# Fitting a nanobody to a HicB family antitoxin

A surface that mixes greasy side chains with charged ones poses a chemical problem: a binder must cover the former without burying the latter unpartnered. The target here, a type II toxin-antitoxin system HicB family antitoxin from Betaproteobacteria, offered such a surface across helix, strand and loop. Nothing was measured: all structures and effects on binding were predicted by a model.

Target sequence: MVTFMAFVRRQADGSCTVEFPDLPGCVAVAAHPEHAGALAGDELARYLAALTQFGEPIPKPSSNAQLAHDPRRGNAELVAFGIDPRLLGLAHALTYHTL

Starting nanobody (VHH): QVQLQESGGGLVQAGGSLRLSCAASGGIFSTGSMAWFRQAPGKAREFAAGISLRFGRTDYEDSVKGRFTISRDNAKNTMYLQMNSLKPEDTAVYYCAASKSAFVDALKDGRDYIYWGKGTQVTVSS

Co-folded model of the target and the binder:
Amino acid sequence: MVTFMAFVRRQADGSCTVEFPDLPGCVAVAAHPEHAGALAGDELARYLAALTQFGEPIPKPSSNAQLAHDPRRGNAELVAFGIDPRLLGLAHALTYHTL
Amino acid sequence: QVQLQESGGGLVQAGGSLRLSCAASGGIFSTGSMAWFRQAPGKAREFAAGISLRFGRTDYEDSVKGRFTISRDNAKNTMYLQMNSLKPEDTAVYYCAASKSAFVDALKDGRDYIYWGKGTQVTVSS
């Protein structure tokens, strides 16, 4: 199980954005916040599979402590997303945990 | 705030070439995605070309493949569409679109793009 922290933000229009600070360009937008976890998990899995496909290493995830004071966080909630590394490239299984 | 400004449209004879530009401001496009969509008179807007800036992956609508080339100048924060061997059916308003997401497998879906330019007219005479 590999865990990446995400910044989760509620927007003024009611939508929810999920951005992974360790994975530049790994971003999901959910029109309804209840879908944010599933959409972000799917995006995480596809992004990690793309890193493998393009021969890039999977970066070492930042800890909660490292990101808690990251200037990019602002008022975002920190949420943990876990993925089984044996399923990379399949984009079918994702587990996440709240802090 | 991401803002997109298209330029380079105009009138050209069939067989000619044009290069469209899309300047992005306030954006984070080094890791996102950008695309060109086009809308011909009386038709739905359709995907023409896209690029995942994070991965450098490109994709093209079948009818433009081999004739159009999408590219990016990172220093100028500008995306280009080089259009060669233009045909009358290429006549359309061309829109620049962008997202912060790298779009690892969904470049062609216009619903995935959040930021849009106002469009530039391309007219190809026979």
């Amino acid at each position: 199980m590999v865990t990446f922290m995400a910044f989760v933000r509620r927007q003024a229009d009611g939508s929810c954005t999920v951005e992974f600070p360790d994975l530049p360009g790994c971003v999901a937008v959910a029109a309804h916040p209840e879908h944010a976890g599933a959409l972000a998990g799917d995006e995480l899995a596809r992004y990690l599979a793309a890193l493998t496909q393009f021969g890039e290493p999977i970066p070492k995830p930042s800890s909660n402590a490292q990101l808690a004071h990251d200037p990019r966080r602002g008022n975002a909630e920190l949420v943990a997303f876990g993925i089984d590394p044996r399923l990379l490239g399949l984009a079918h299984a994702l587990t996440y945990h709240t802090l | 705030q991401v803002q997109l400004q298209e330029s380079g449209g105009g009138l050209v004879q069939a067989g000619g070439s044009l290069r469209l530009s899309c300047a992005a401001s306030g954006g984070i496009f080094s890791t996102g995605s950008m695309a060109w969509f086009r809308q011909a008179p009386g038709k739905a807007r359709e995907f023409a070309a896209g690029i995942s800036l994070r991965f450098g992956r490109t994709d093209y609508e079948d009818s433009v493949k081999g004739r159009f080339t999408i590219s990016r100048d990172n220093a100028k924060n500008t995306m280009y569409l080089q259009m060669n061997s233009l045909k009358p059916e290429d006549t359309a308003v061309y829109y620049c679109a962008a997202s912060k997401s790298a779009f690892v497998d969904a470049l062609k879906d216009g619903r995935d793009y959040i930021y849009w330019g106002k469009g530039t007219q391309v007219t190809v005479s026979s």

Residues are numbered sequentially along each chain, not by an antibody scheme, and belong to the nanobody unless assigned to the target. A script chose the swaps, and each candidate was built from and compared with the current lead, initially the starting design.

## Candidate 1

The variant with tyrosine in place of Phe103, in CDR3, showed greatly reduced predicted binding. The phenylalanine had only grazed target Glu43, yet the variant could not be placed reliably. That light contact did not explain the loss, though burying a hydroxyl may have been costly.

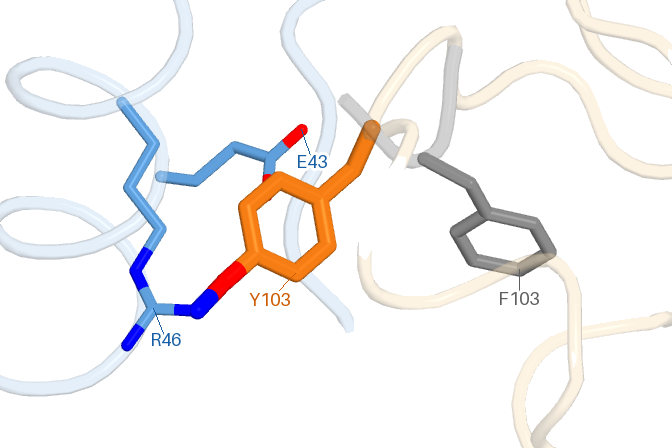
Tyrosine in place of Phe103 with target Glu43 and Arg46; close-ups show the old side chain gray, the new one orange and target residues blue. Throughout, dashed lines are the polar contacts of just the one model drawn; the text counts only contacts that most of the models share.

## Candidate 2

Alanine in place of Asp105 and valine in place of Ile114, both in CDR3, were expected to leave binding about unchanged. The aspartate's salt bridge to target Arg46 dwindled to a faint contact, while position 114 stayed uninvolved. Ser101 settled against target Val27, perhaps compensating. Neither swap was kept.

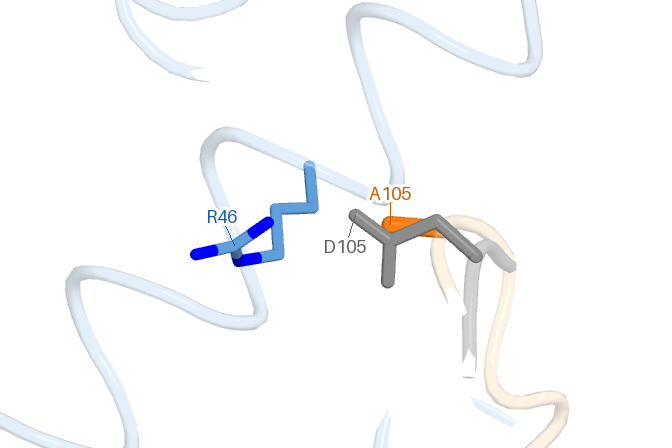
Alanine in place of Asp105, with target Arg46.

## Candidate 3

For lysine in place of Ser101 and histidine in place of Asp105, both in CDR3, the forecast was flat. Serine had brushed target Gly25, Val27 and Glu43; lysine lay against Val27. Histidine rested on target Arg46 without the salt bridge, again suggesting that this charge pair was dispensable. The current lead stood.

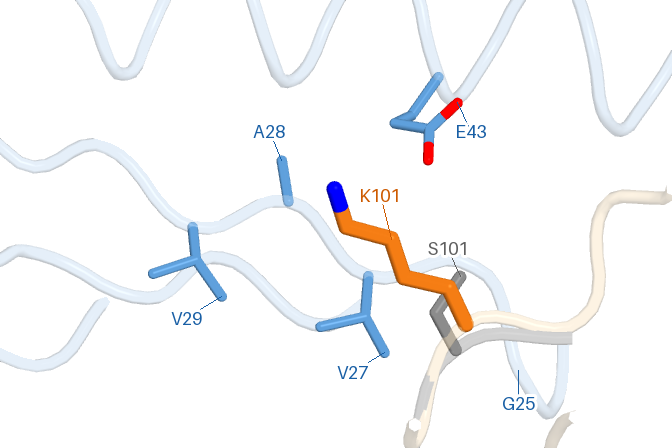
Lysine in place of Ser101, with target Gly25, Val27, Val29 and Glu43.

## Candidate 4

The variant with tyrosine in place of Phe55, in CDR2, showed far weaker computed binding. The original ring had nestled among target Tyr47, Ala50, Leu51 and Phe54, and the variant had no dependable pose. This largely nonpolar patch probably offered a hydroxyl neither room nor a partner.

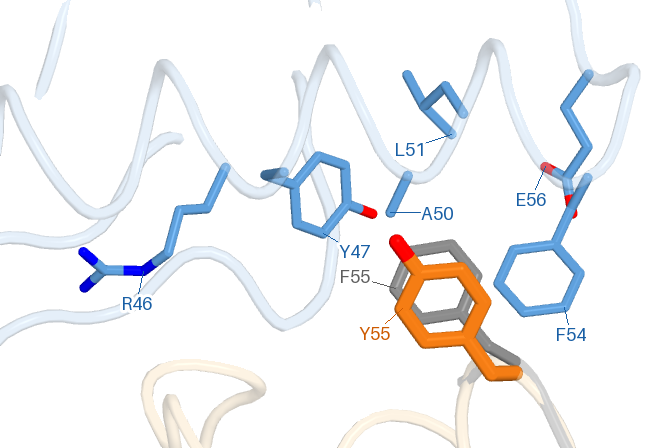
Tyrosine in place of Phe55, laid onto the earlier design's pose, with target Tyr47, Ala50, Leu51 and Phe54.

## Candidate 5

Lysine in place of Arg54 (CDR2) and threonine in place of Val104 (CDR3) were expected to weaken binding severely. Arginine had hydrogen-bonded to target Tyr47 and formed a salt bridge with target Glu56; valine had made no lasting contact. The modelled complex became uncertain. Lysine may not have matched arginine's branched hydrogen bonding, but either swap could have been responsible.

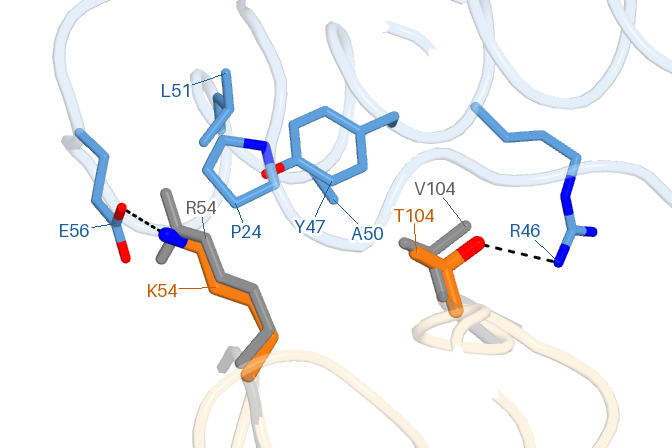
Lysine in place of Arg54 and threonine in place of Val104, with target Pro24, Arg46, Tyr47 and Glu56.

## Candidate 6

For lysine in place of Arg57 (CDR2) and threonine in place of Asp109 (CDR3), predicted binding was up by a large margin. Neither position touched the target consistently before or after, although Tyr113 now leaned on target Val29. Direct contacts thus left the gain largely unexplained; the loops may have settled differently. Both swaps were carried forward in the current lead, their separate contributions unknown.

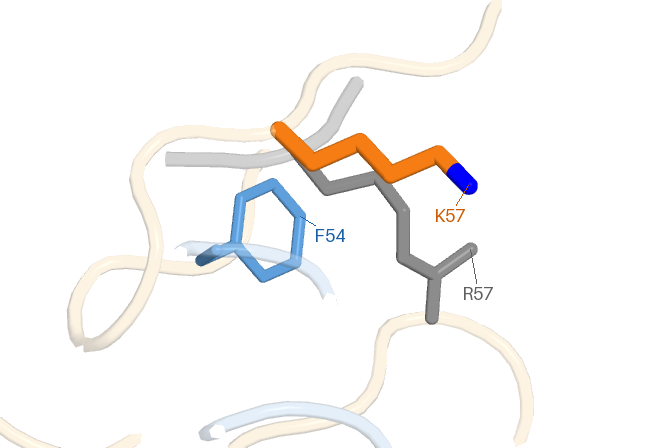
Lysine in place of Arg57, with target Phe54.

## Candidate 7

The variant with methionine in place of Phe55, in CDR2, showed a steep fall in predicted binding. The ring's fit against target Tyr47, Ala50, Leu51 and Phe54 gave way to an unreliable pose. Methionine is nonpolar but flexible, so, taken with tyrosine, it suggested a need for a flat, rigid ring without a polar tip.

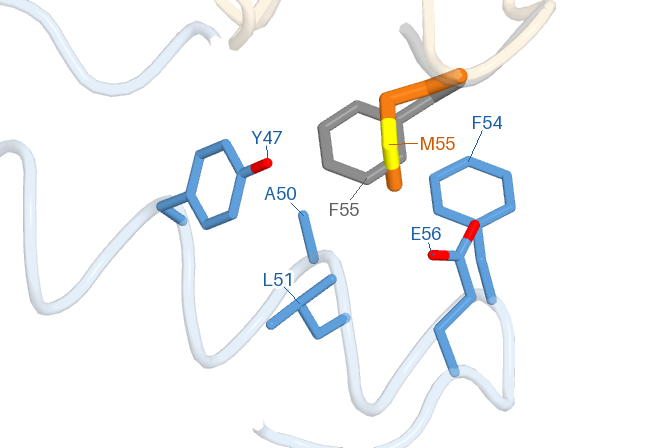
Methionine in place of Phe55, laid onto the earlier design's pose, with target Tyr47, Ala50, Leu51 and Phe54.

## Candidate 8

Glutamine in place of Phe103, in CDR3, was expected to weaken binding greatly. In the current lead, this ring lay against target Glu43, Arg46, Tyr47 and Ala50. Glutamine instead hydrogen-bonded to Glu43, as did Ser101, while Asp105 lost its salt bridge to target Arg46. The new polar bonds apparently could not replace broad nonpolar contact.

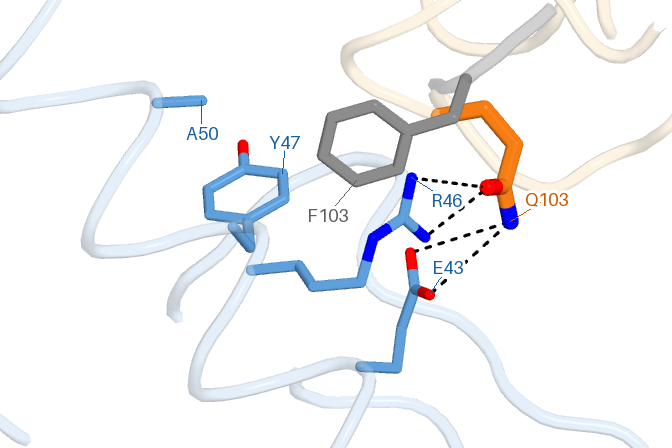
Glutamine in place of Phe103, with target Glu43, Arg46, Tyr47 and Ala50.

## Candidate 9

For histidine in place of Ser101 and tyrosine in place of Phe103, both in CDR3, computed binding was sharply down. Serine had skimmed target Gly25 and Glu43 while phenylalanine covered the target helix; the variant found no convincing placement. Tyrosine alone had already fared as poorly, so little could be concluded about histidine.

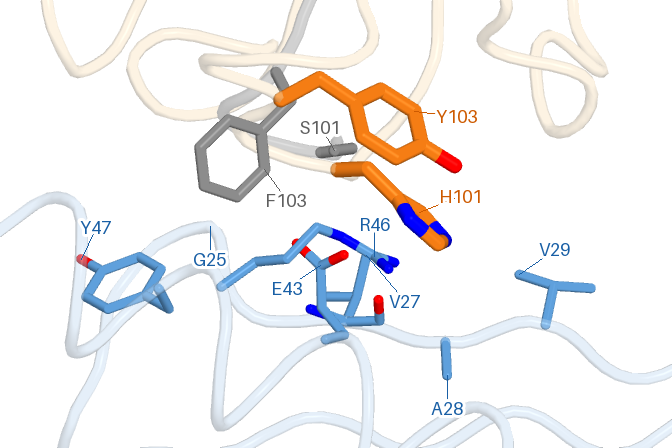
Tyrosine in place of Phe103 and histidine in place of Ser101, with target Gly25, Val27, Glu43, Arg46 and Tyr47.

## Candidate 10

The variant with lysine in place of Arg111, in CDR3, showed essentially unchanged predicted binding. Arginine had formed a salt bridge with target Glu43, whereas lysine held no persistent contact. The bridge may have been worth little because water competes well for exposed charges. The swap was not adopted.

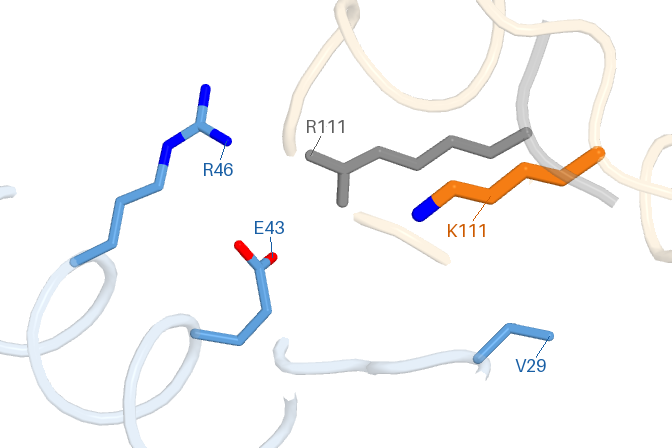
Lysine in place of Arg111, with target Val29, Glu43 and Arg46.

## Candidate 11

Valine in place of Phe103 and phenylalanine in place of Tyr113, both in CDR3, were expected to weaken binding. Valine still met target Arg46 and Tyr47 but no longer Glu43 or Ala50, and position 113 let go of target Val29. Ser101 gained a hydrogen bond to target Glu43, while Lys100 lost a salt bridge to target Glu19. Valine may have preserved some of the ring's nonpolar role, though neither swap was isolated.

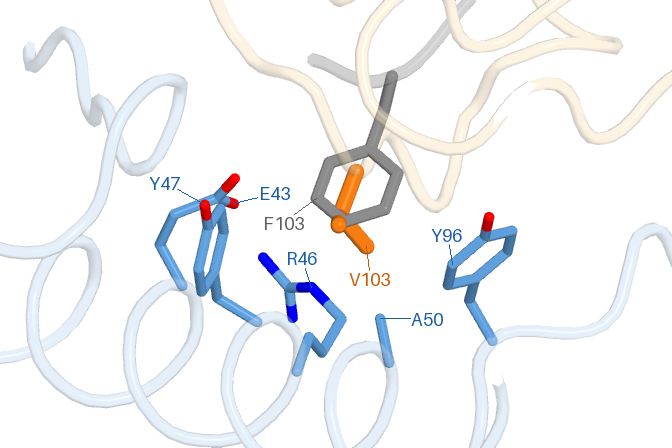
Valine in place of Phe103, with target Glu43, Arg46, Tyr47 and Ala50.

## Candidate 12

For tyrosine in place of Phe103 and serine in place of Asp112, both in CDR3, modelled binding was far down. Tyrosine stayed against target Glu43 and Arg46 but left Tyr47 and Ala50. Serine lacked the aspartate's slight contact with target Val29, and Tyr113 also came away from that residue. The result fitted a poorly accommodated hydroxyl, although serine could have contributed.

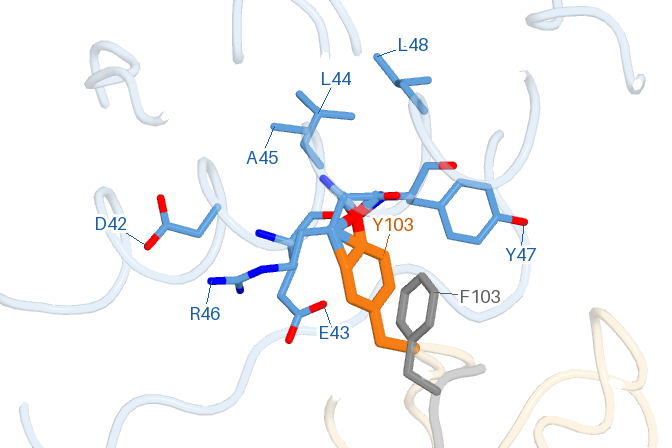
Tyrosine in place of Phe103, with target Glu43, Arg46 and Tyr47.

## Candidate 13

The variant with threonine in place of Arg111, in CDR3, showed about the same predicted binding. The salt bridge to target Glu43 vanished, and threonine merely brushed target Val29. Even the positive charge therefore seemed unnecessary here. The current lead was retained.

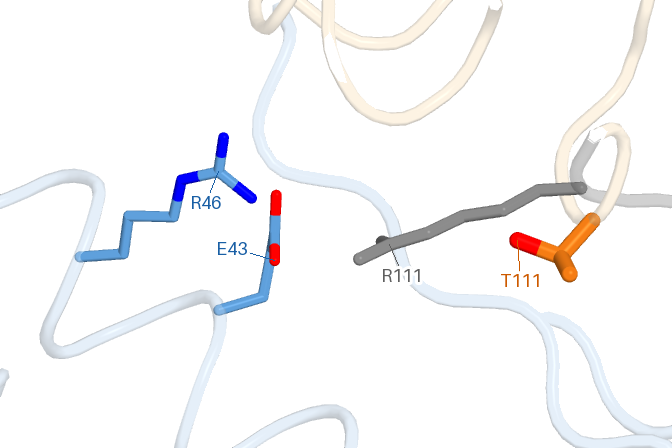
Threonine in place of Arg111, with target Glu43 and Arg46.

## Candidate 14

Asparagine in place of Tyr113, in CDR3, was expected to strengthen binding. Tyrosine had pressed against target Val29, whereas asparagine only grazed target Thr17 and Val29. Lighter contact did not itself explain the gain; a smaller, polar side chain may have let the loop sit more comfortably by the strands. This candidate became the current lead.

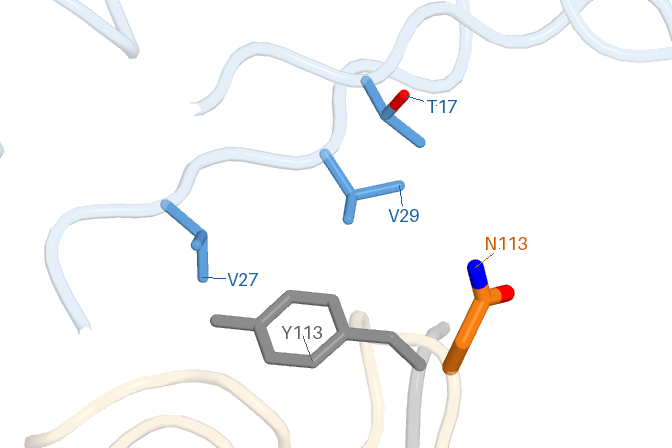
Asparagine in place of Tyr113, with target Thr17, Val27 and Val29.

## Candidate 15

For asparagine in place of Thr31, in CDR1, the binding prediction was flat. Both side chains rested against target Pro24, suggesting that this loop contact accepted either small polar residue. The swap was not kept.

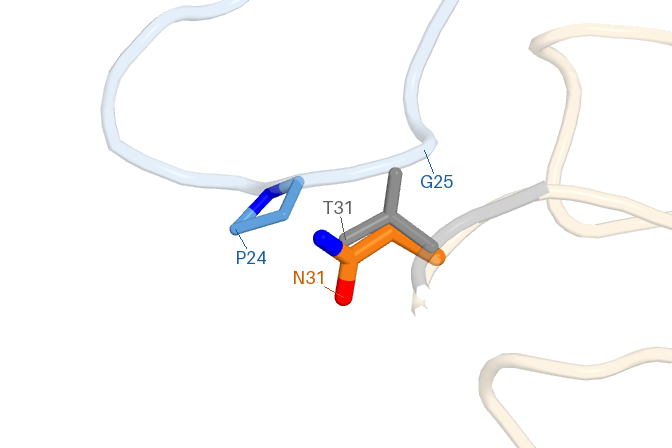
Asparagine in place of Thr31, with target Pro24 and Gly25.

## Candidate 16

The variant with glutamate in place of Arg54 (CDR2) and tryptophan in place of Phe103 (CDR3) showed much weaker predicted binding. Arginine had engaged target Tyr47 and Glu56, and phenylalanine target Arg46, Tyr47 and Ala50; no trustworthy complex emerged without them. Glutamate could have repelled Glu56, and tryptophan could have been too bulky, but these effects were inseparable.

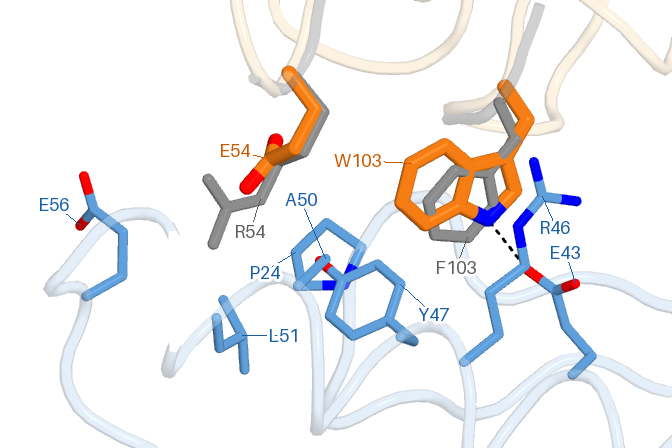
Tryptophan in place of Phe103 and glutamate in place of Arg54, with target Arg46, Tyr47, Ala50 and Glu56.

## What the target wanted

Candidate 14 was the best overall, with a confidently modelled interface and far better predicted binding than the start. It carried lysine in place of Arg57, threonine in place of Asp109 and asparagine in place of Tyr113.

Final sequence: QVQLQESGGGLVQAGGSLRLSCAASGGIFSTGSMAWFRQAPGKAREFAAGISLRFGKTDYEDSVKGRFTISRDNAKNTMYLQMNSLKPEDTAVYYCAASKSAFVDALKTGRDNIYWGKGTQVTVSS

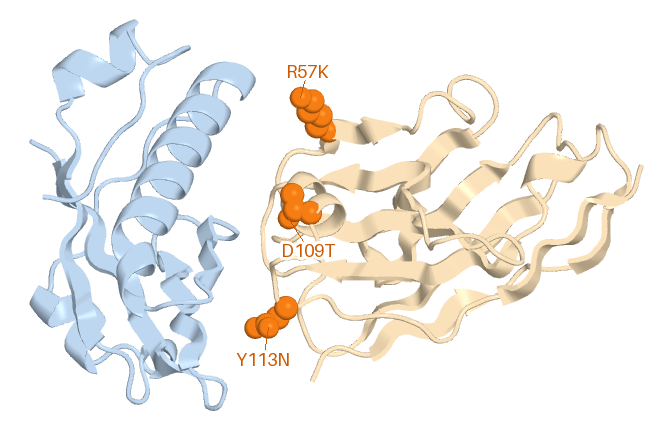
The whole final complex, with the target pale blue, the nanobody pale orange and side chains that differ from the start as orange spheres.

The predictions favored two phenylalanines on the target helix: Phe55 against Tyr47, Ala50, Leu51 and Phe54, and Phe103 against Arg46, Tyr47 and Ala50. They also favored keeping Arg54, which joined target Tyr47 and Glu56, although it was never swapped alone.

Around this core, Ala102 made a backbone hydrogen bond to target Gly25, Lys100 paired with target Glu19, and Lys57 and Asp112 rested on target Phe54 and Val29, respectively. The models preferred Lys57 and Thr109 as a pair, and asparagine over tyrosine at 113. Positions 31, 105 and 111 tolerated the alternatives tried, even when a salt bridge was lost.

The changes to avoid, on these predictions, were a hydroxyl on either ring, a flexible chain at 55, a polar side chain at 103 and, less certainly, a smaller or larger residue at 103 or any replacement of Arg54.